# Designing a minibinder against extracellular matrix protein 1-like

The surface covered by this binder consisted of one face of a helix, bearing a phenylalanine and an arginine, and neighbouring loops rich in proline and aromatic residues. It belonged to extracellular matrix protein 1-like from Syngnathidae, and the sequence used may represent a single domain.

Target sequence: PPARPTTLNLPAICSQGQGRPRYPESFFPRSGAGHFRRRAKAINRLESWYAHCCCLDTEDRDAAVLCCTRQAWKQALGQFCIEEFGTMTAHYECCRKQGDERWTCFDSELPNPDYLATPGYIAPTMPVEPDFAFDPIAC

Starting minibinder, 66 residues: DDSFIDNLSEKQMISAIKTYLFKNFGLSEKDFKEFVKILGDSKGLRKFLKKIYKYINEDAFLKLLN

All structures and outcomes here came from computation, with no affinity ever measured.

In the starting model, binder Phe25 on helix 2 sat among target Tyr23, Phe28, Phe36, Arg39, Ala40 and Ile43. Helix 3 covered target Pro29 and Phe36, helix 4 met target Phe27, and the following loop reached target Gly120 and Tyr121. A script made each candidate by editing the current lead, initially the starting design, and edits were carried forward only when the prediction improved.

## Candidate 1: L27I/F35Y/I38Q

With L27I/F35Y/I38Q, the binder was predicted to bind less readily. Its loop residue Ile27 still met target Phe36, and Tyr35 on helix 3 added target Ala33. Gln38, however, kept only target Gly32, giving up Pro29 and Phe36, and binder Asn24 lost its hydrogen bond to target Thr118. A polar amide may have suited this nonpolar patch poorly.

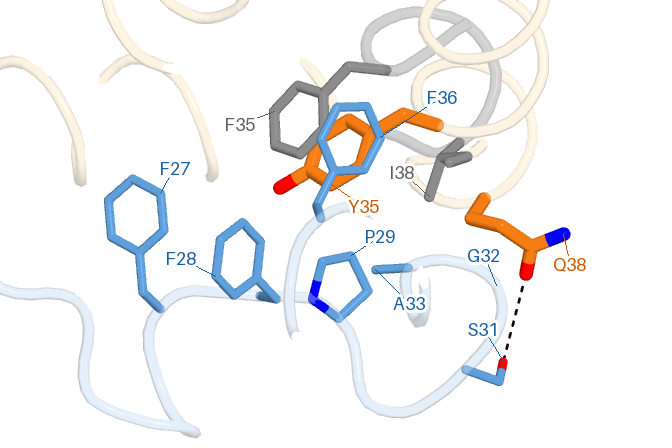
F35Y and I38Q near target Pro29, Gly32 and Phe36, with old side chains gray, new ones orange and target residues blue. The close-ups each come from a single predicted structure, whose polar contacts are dashed; the text goes by what most predictions agree on, which may be fewer bonds.

## Candidate 2: L21F/K51E/I56S

All told, the L21F/K51E/I56S variant was modelled as binding about as strongly as the current lead. Binder position 21 traded target Phe27 for Tyr23 and Phe28. On helix 4, Glu51 hydrogen-bonded to target Ser26, replacing lysine's bonds to the Ser26 and Phe27 backbone, while the small Ser56 largely withdrew from target Tyr121. Gains and losses may have cancelled.

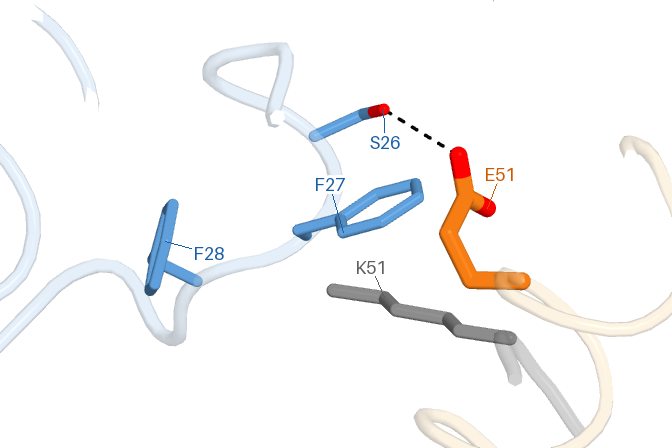
K51E beside target Ser26, Phe27 and Phe28.

## Candidate 3: F22Y/F25I/G26A

For F22Y/F25I/G26A, binding was expected to be weaker than the current lead's. Binder Tyr22 remained peripheral, and Ala26 settled against target Pro111. Binder Ile25 kept target Tyr23 and Phe28 but lost the target helix, suggesting that a shorter, branched side chain could not span the pocket.

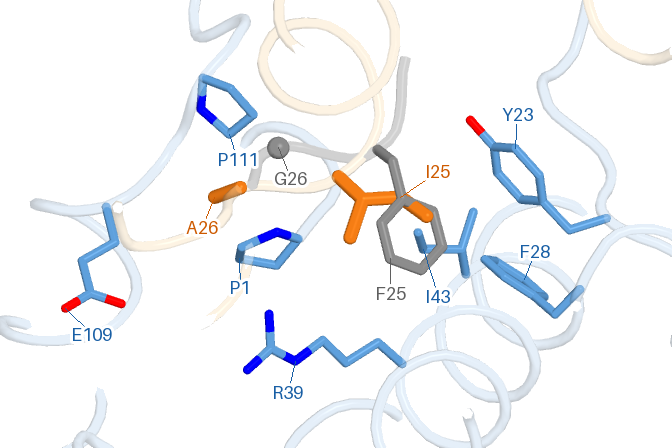
F25I and G26A with target Tyr23, Phe28, Arg39 and Pro111.

## Candidate 4: F22N/F35D

In the predictions, F22N/F35D appeared to compromise binding severely. The complex could not be placed reliably, so its contacts were unknown. Binder Phe22 had only grazed the target, whereas Phe35 had rested on target Phe28, Pro29 and Phe36. Burying aspartate's charge there was plausibly costly, though either edit could also have disturbed the fold.

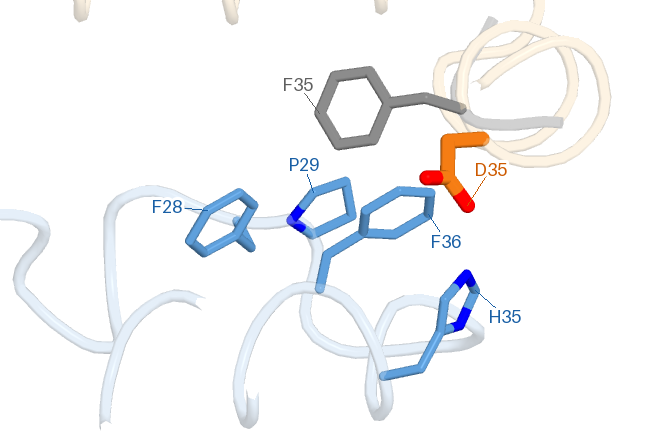
F35D laid onto the earlier design's pose, near target Phe28, Pro29 and Phe36.

## Candidate 5: Y20W/F35L

The Y20W/F35L variant, set against the current lead, was a far stronger predicted binder. On helix 2, Tyr20 had touched target Phe27; Trp20 instead met target Pro21 and Tyr121, whose rings offered suitable partners for a broad indole. Binder Leu35 kept target Phe28 and Phe36 while releasing Pro29.

Elsewhere on helix 3, Asp31 gained target Phe36, Glu34 hydrogen-bonded to target His35, and Ile38 exchanged target Phe36 for Ala33. The smaller leucine may have let this helix settle differently, but neither edit was tested alone. Both were carried forward in the new lead.

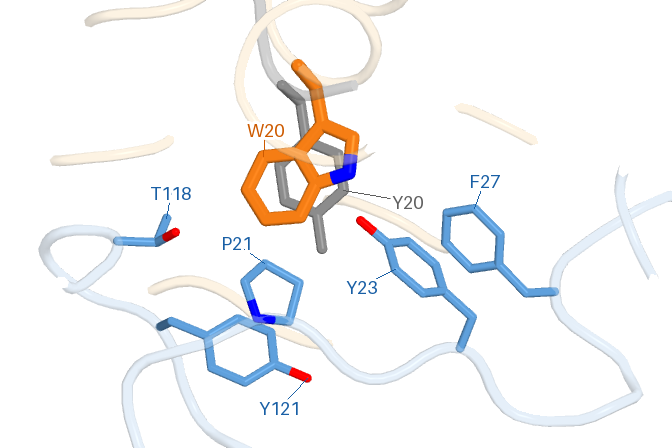
Y20W among target Pro21, Tyr23, Phe27 and Tyr121.

## Candidate 6: W20F/L35F

The W20F/L35F variant looked like a worse binder in the model than the current lead. Binder Phe20 met target Tyr23 instead of Pro21 and Tyr121. Restoring binder Phe35 recovered target Pro29, but helix 3 lost its contacts with target His35 and Ala33, consistent with leucine helping to seat that helix.

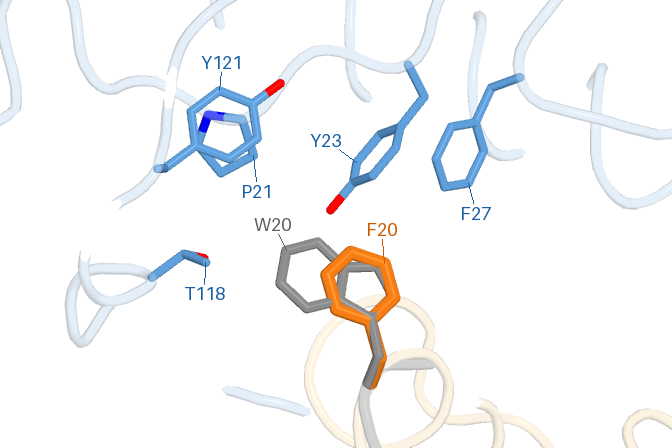
W20F with target Pro21, Tyr23 and Tyr121.

## Candidate 7: L27F/E34D

Carrying L27F/E34D, the binder was predicted to engage the target less readily. The new loop phenylalanine reached target Phe28 as well as Phe36, but binder Phe25 lost Phe36, perhaps crowded out. Binder Asp34, a methylene shorter than glutamate, no longer hydrogen-bonded to target His35.

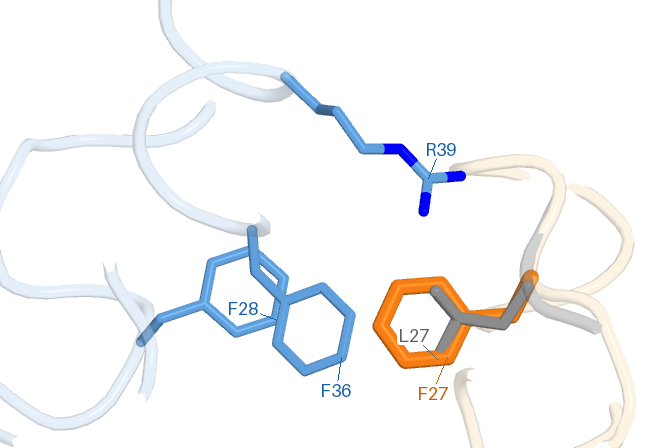
L27F beside target Phe28, Phe36 and Arg39.

## Candidate 8: N24T/F25I/K51Y

Overall, N24T/F25I/K51Y was computed to bind far more weakly. Binder Ile25 again missed the target helix. Its neighbour Thr24 hydrogen-bonded to target Tyr23 but lost the bond to Thr118 and the contact with Pro21. Binder Tyr51 lay against target Phe27 without lysine's hydrogen bonds to the backbone. These losses probably compounded one another.

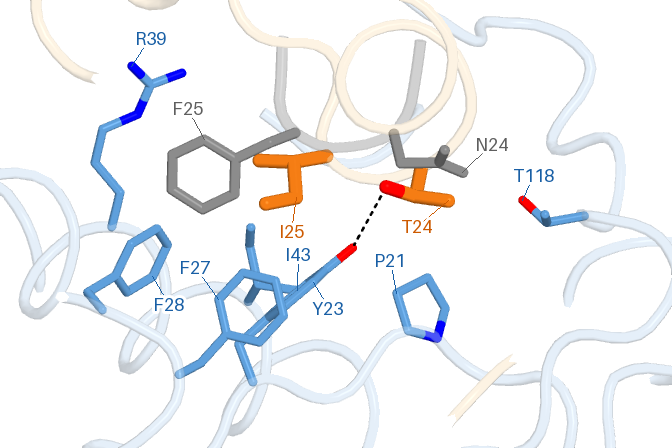
F25I and N24T near target Tyr23, Phe28 and Thr118.

## Candidate 9: W20I/F25L

For W20I/F25L, expected binding fell below the current lead's. Binder Ile20 found no lasting partner, suggesting that it lacked an aromatic ring's reach. Binder Leu25 retained part of its pocket but lost target Phe36 and Arg39, so hydrophobicity alone seemed insufficient.

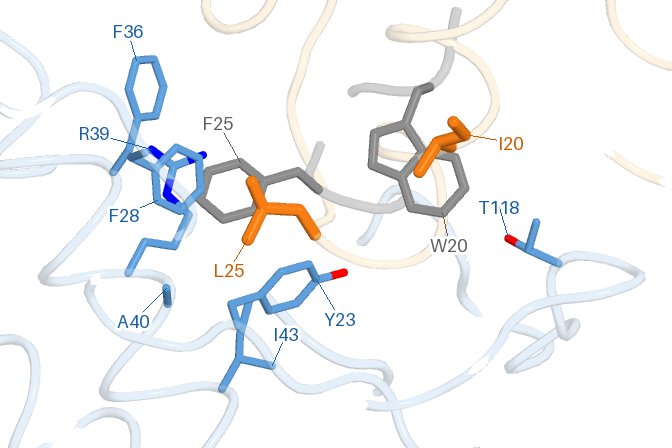
F25L and W20I with target Tyr23, Phe28, Ile43 and Thr118.

## Candidate 10: F25S/E34K

F25S/E34K appeared to undermine predicted binding greatly. No dependable bound arrangement emerged, leaving only chemical inference. Serine at binder position 25 would have left the pocket largely empty, and Lys34 reversed the charge of the residue that had bonded to target His35.

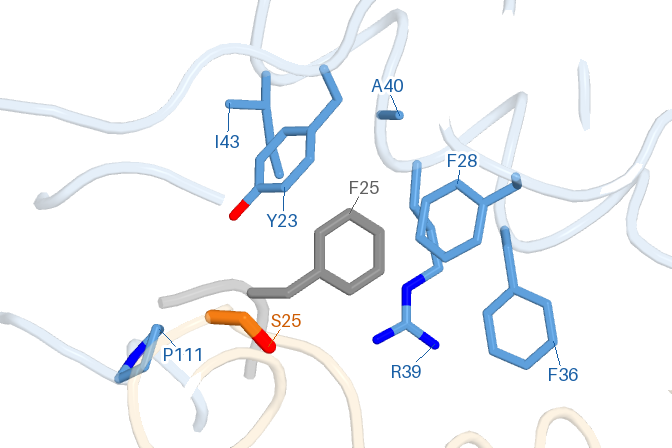
F25S laid onto the earlier design's pose, among target Tyr23, Phe28, Phe36 and Ile43.

## Candidate 11: K23G/F25L/K51M

Compared with the current lead, K23G/F25L/K51M was a weaker predicted binder. Its Leu25 held only target Tyr23 and Phe28. Binder Met51 preserved packing against target Phe27 but had no amino group to donate hydrogen bonds. Binder position 23 stayed marginal to the interface, although glycine may have loosened helix 2.

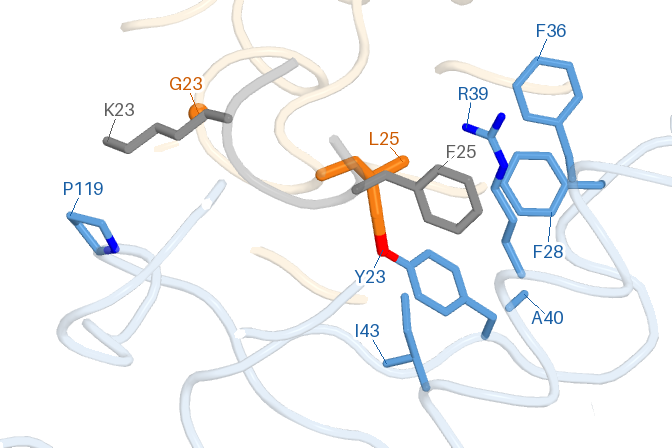
F25L and K23G with target Tyr23, Phe28 and Pro119.

## Candidate 12: F25W/E34D/I38L

As modelled, F25W/E34D/I38L looked like a much worse binder than the current lead. Binder Trp25 retained only target Tyr23, suggesting that indole was too bulky for the pocket. Binder Asp34 again lacked the bond to target His35. Leu38 on helix 3 added target Phe36, evidently without making up the difference.

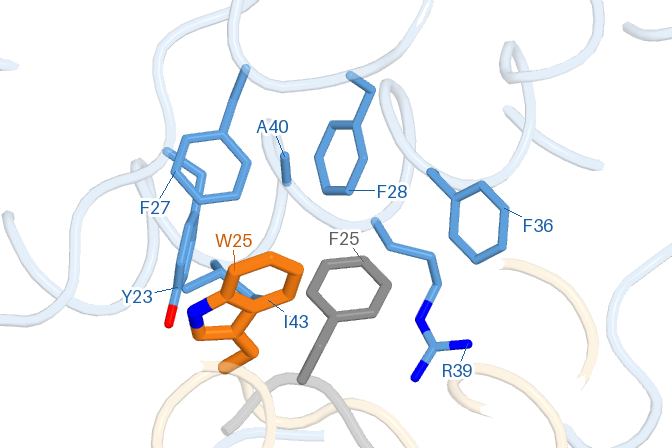
F25W with target Tyr23, Phe28, Phe36 and Arg39.

## Candidate 13: F25L/L27Q/I56L

With F25L/L27Q/I56L, the binder was expected to bind less readily. In its loops, Gln27 gained a hydrogen bond to target Arg39, and Leu56 kept target Gly120 and Tyr121. Binder Leu25 lost target Phe36 and Ala40, making incomplete pocket filling the likeliest explanation.

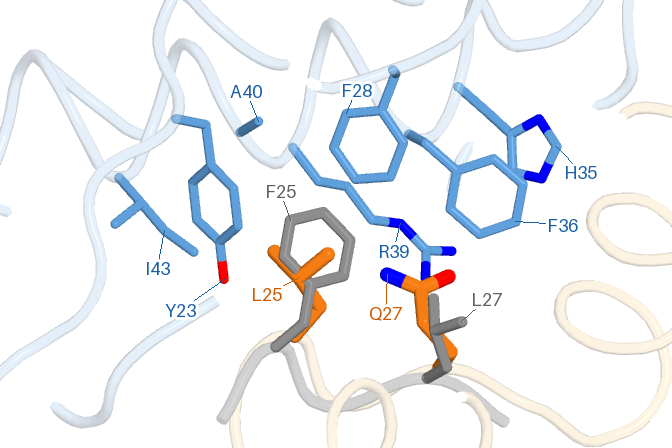
F25L and L27Q near target Phe36, Arg39 and Ala40.

## Candidate 14: W20F/D31E

On balance, W20F/D31E was predicted to bind much like the current lead, which stayed in place. Binder Phe20 kept target Pro21 and Tyr121 this time, and Glu31 preserved both the salt bridge to target Arg39 and packing against Phe36. Since phenylalanine was tolerated here, L35F became the likelier cause of candidate 6's decline.

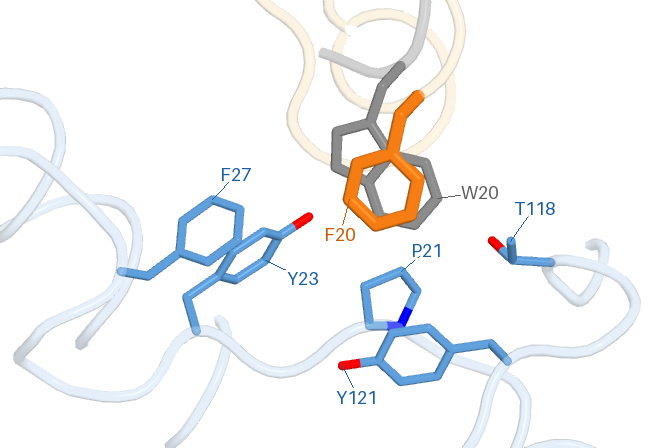
W20F beside target Pro21, Thr118 and Tyr121.

## Candidate 15: W20D/L39D

For W20D/L39D, binding was expected to be far weaker than the current lead's. Binder Asp20 left target Pro21 and Tyr121 for Thr118, while binder Asp39 lost target Pro29. Helix 2 formed new contacts, and Ile38 on helix 3 left target Gly32 and Ala33. Carboxylates were probably too costly to strip of water against these nonpolar patches.

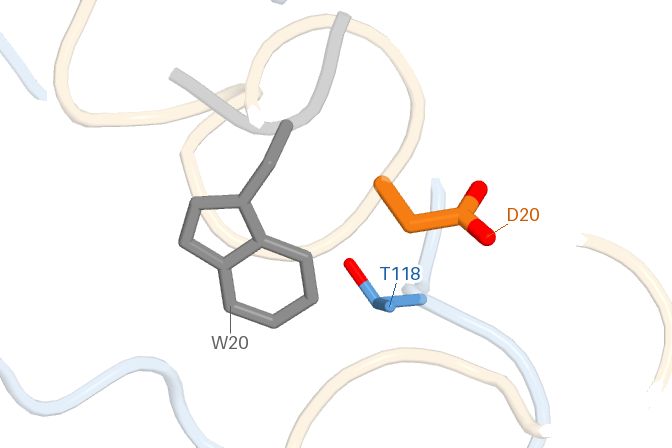
W20D near target Thr118, with the old binder laid onto the new pose.

## Candidate 16: I38S/N57D

In the calculations, I38S/N57D appeared to weaken binding sharply. Binder Ser38 kept target Gly32 but lost Pro29 and Ala33, and binder Ile52 lost target Phe27. Asp57 in the binder loop preserved the backbone hydrogen bond to target Gly120. Reduced nonpolar packing at position 38 offered one explanation, although the added charge may also have mattered.

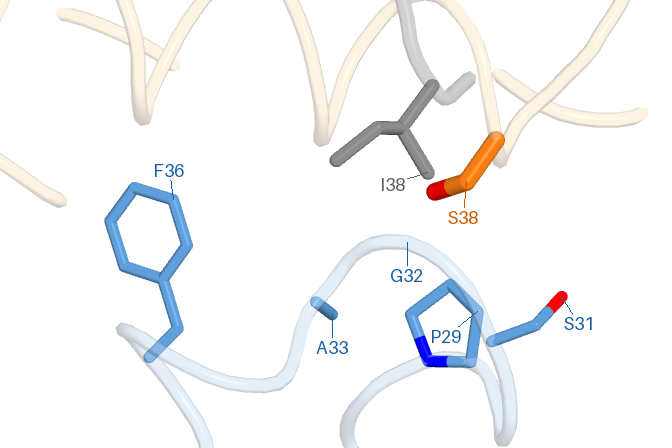
I38S beside target Pro29, Gly32 and Ala33.

## Candidate 17: D31E/Y55G/N57T

Set against the current lead, D31E/Y55G/N57T was a stronger predicted binder. Its Glu31 maintained the salt bridge to target Arg39. At the end of helix 4, Gly55 gave up tyrosine's packing against target Pro24, Tyr121 and Pro124 but kept the backbone hydrogen bond to Ile122. Binder Thr57 retained its backbone bond to target Gly120 and added packing against Ile122.

Backbone pairing may thus have mattered more here than the tyrosine ring, with threonine's methyl group supplying useful nonpolar surface. No edit was isolated, and all three passed into the new lead.

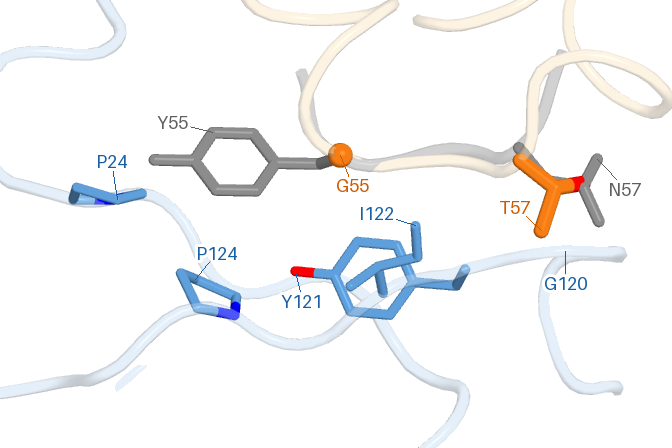
Y55G and N57T along target Gly120, Tyr121 and Ile122.

## Candidate 18: D2T/I56A/E58K

The D2T/I56A/E58K variant looked like a far worse binder in the prediction. Binder positions 2 and 58 had no persistent target contact before or after. Binder Ala56 lost target Tyr121 and only brushed Gly120, and binder Gly55 lost its bond to target Ile122. Isoleucine may have braced this loop, but Ser56 had been tolerated in candidate 2, so any such role probably depended on the surrounding sequence. The charge changes could also have contributed.

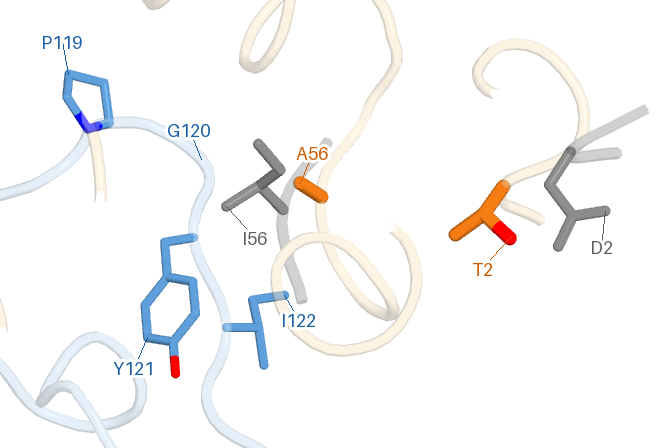
I56A and D2T, shown with target Gly120, Tyr121 and Ile122.

## Candidate 19: L21Y/I56F

With L21Y/I56F, the binder was modelled as binding less readily. Its Tyr21 only skimmed the target, while Phe56 spread across target Thr118 through Tyr121. However, binder Trp20 shifted away from target Pro21, and binder Asn24 lost its hydrogen bonds to target Tyr23 and Thr118. The extra bulk may have displaced helix 2.

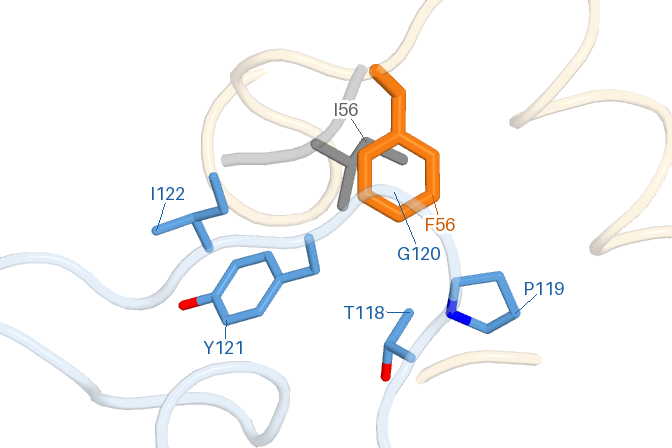
I56F beside target Thr118, Pro119, Gly120 and Tyr121.

## The final design

Candidate 17 was the overall best, carrying Y20W/D31E/F35L/Y55G/N57T relative to the start. It had a confidently modelled interface and was predicted to bind far better than the starting design.

Final sequence: DDSFIDNLSEKQMISAIKTWLFKNFGLSEKEFKELVKILGDSKGLRKFLKKIYKGITEDAFLKLLN

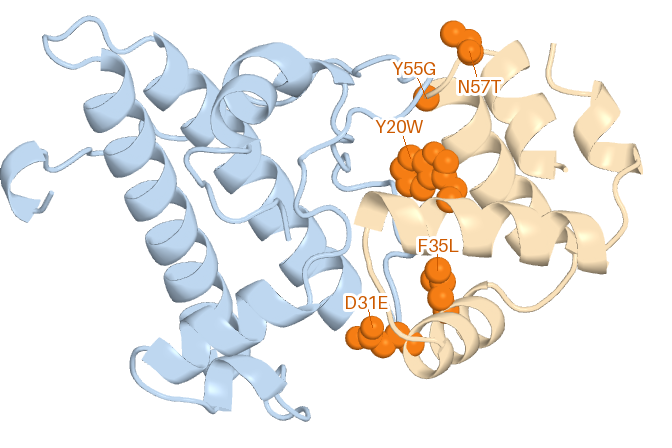
The final complex, with the target pale blue, the binder pale orange and side chains that differ from the start as orange spheres.

## What this target wanted from a binder

The predictions most consistently favored phenylalanine at binder position 25, bridging target Tyr23 and Phe28 to the target helix. Every candidate replacing it fared worse, though always alongside other edits. Around it, they favored tryptophan or phenylalanine at binder position 20 near target Pro21, leucine at 35 against target Phe28 and Phe36, and nonpolar Ile38 and Leu39 over target Pro29.

The favored polar contacts joined binder Asn24 to target Tyr23 and Thr118, an acidic residue at 31 to target Arg39, Glu34 to target His35, and Lys51 to the target backbone at Ser26 and Phe27. Binder Gly55 and Thr57 paired with the backbone of target Ile122 and Gly120, with the medium-sized Ile56 packed between them.

The predictions disfavored designs that put aspartate at binder positions 20, 35 or 39, a polar residue at 38, or added bulk that gained contacts at the expense of established packing and hydrogen bonds.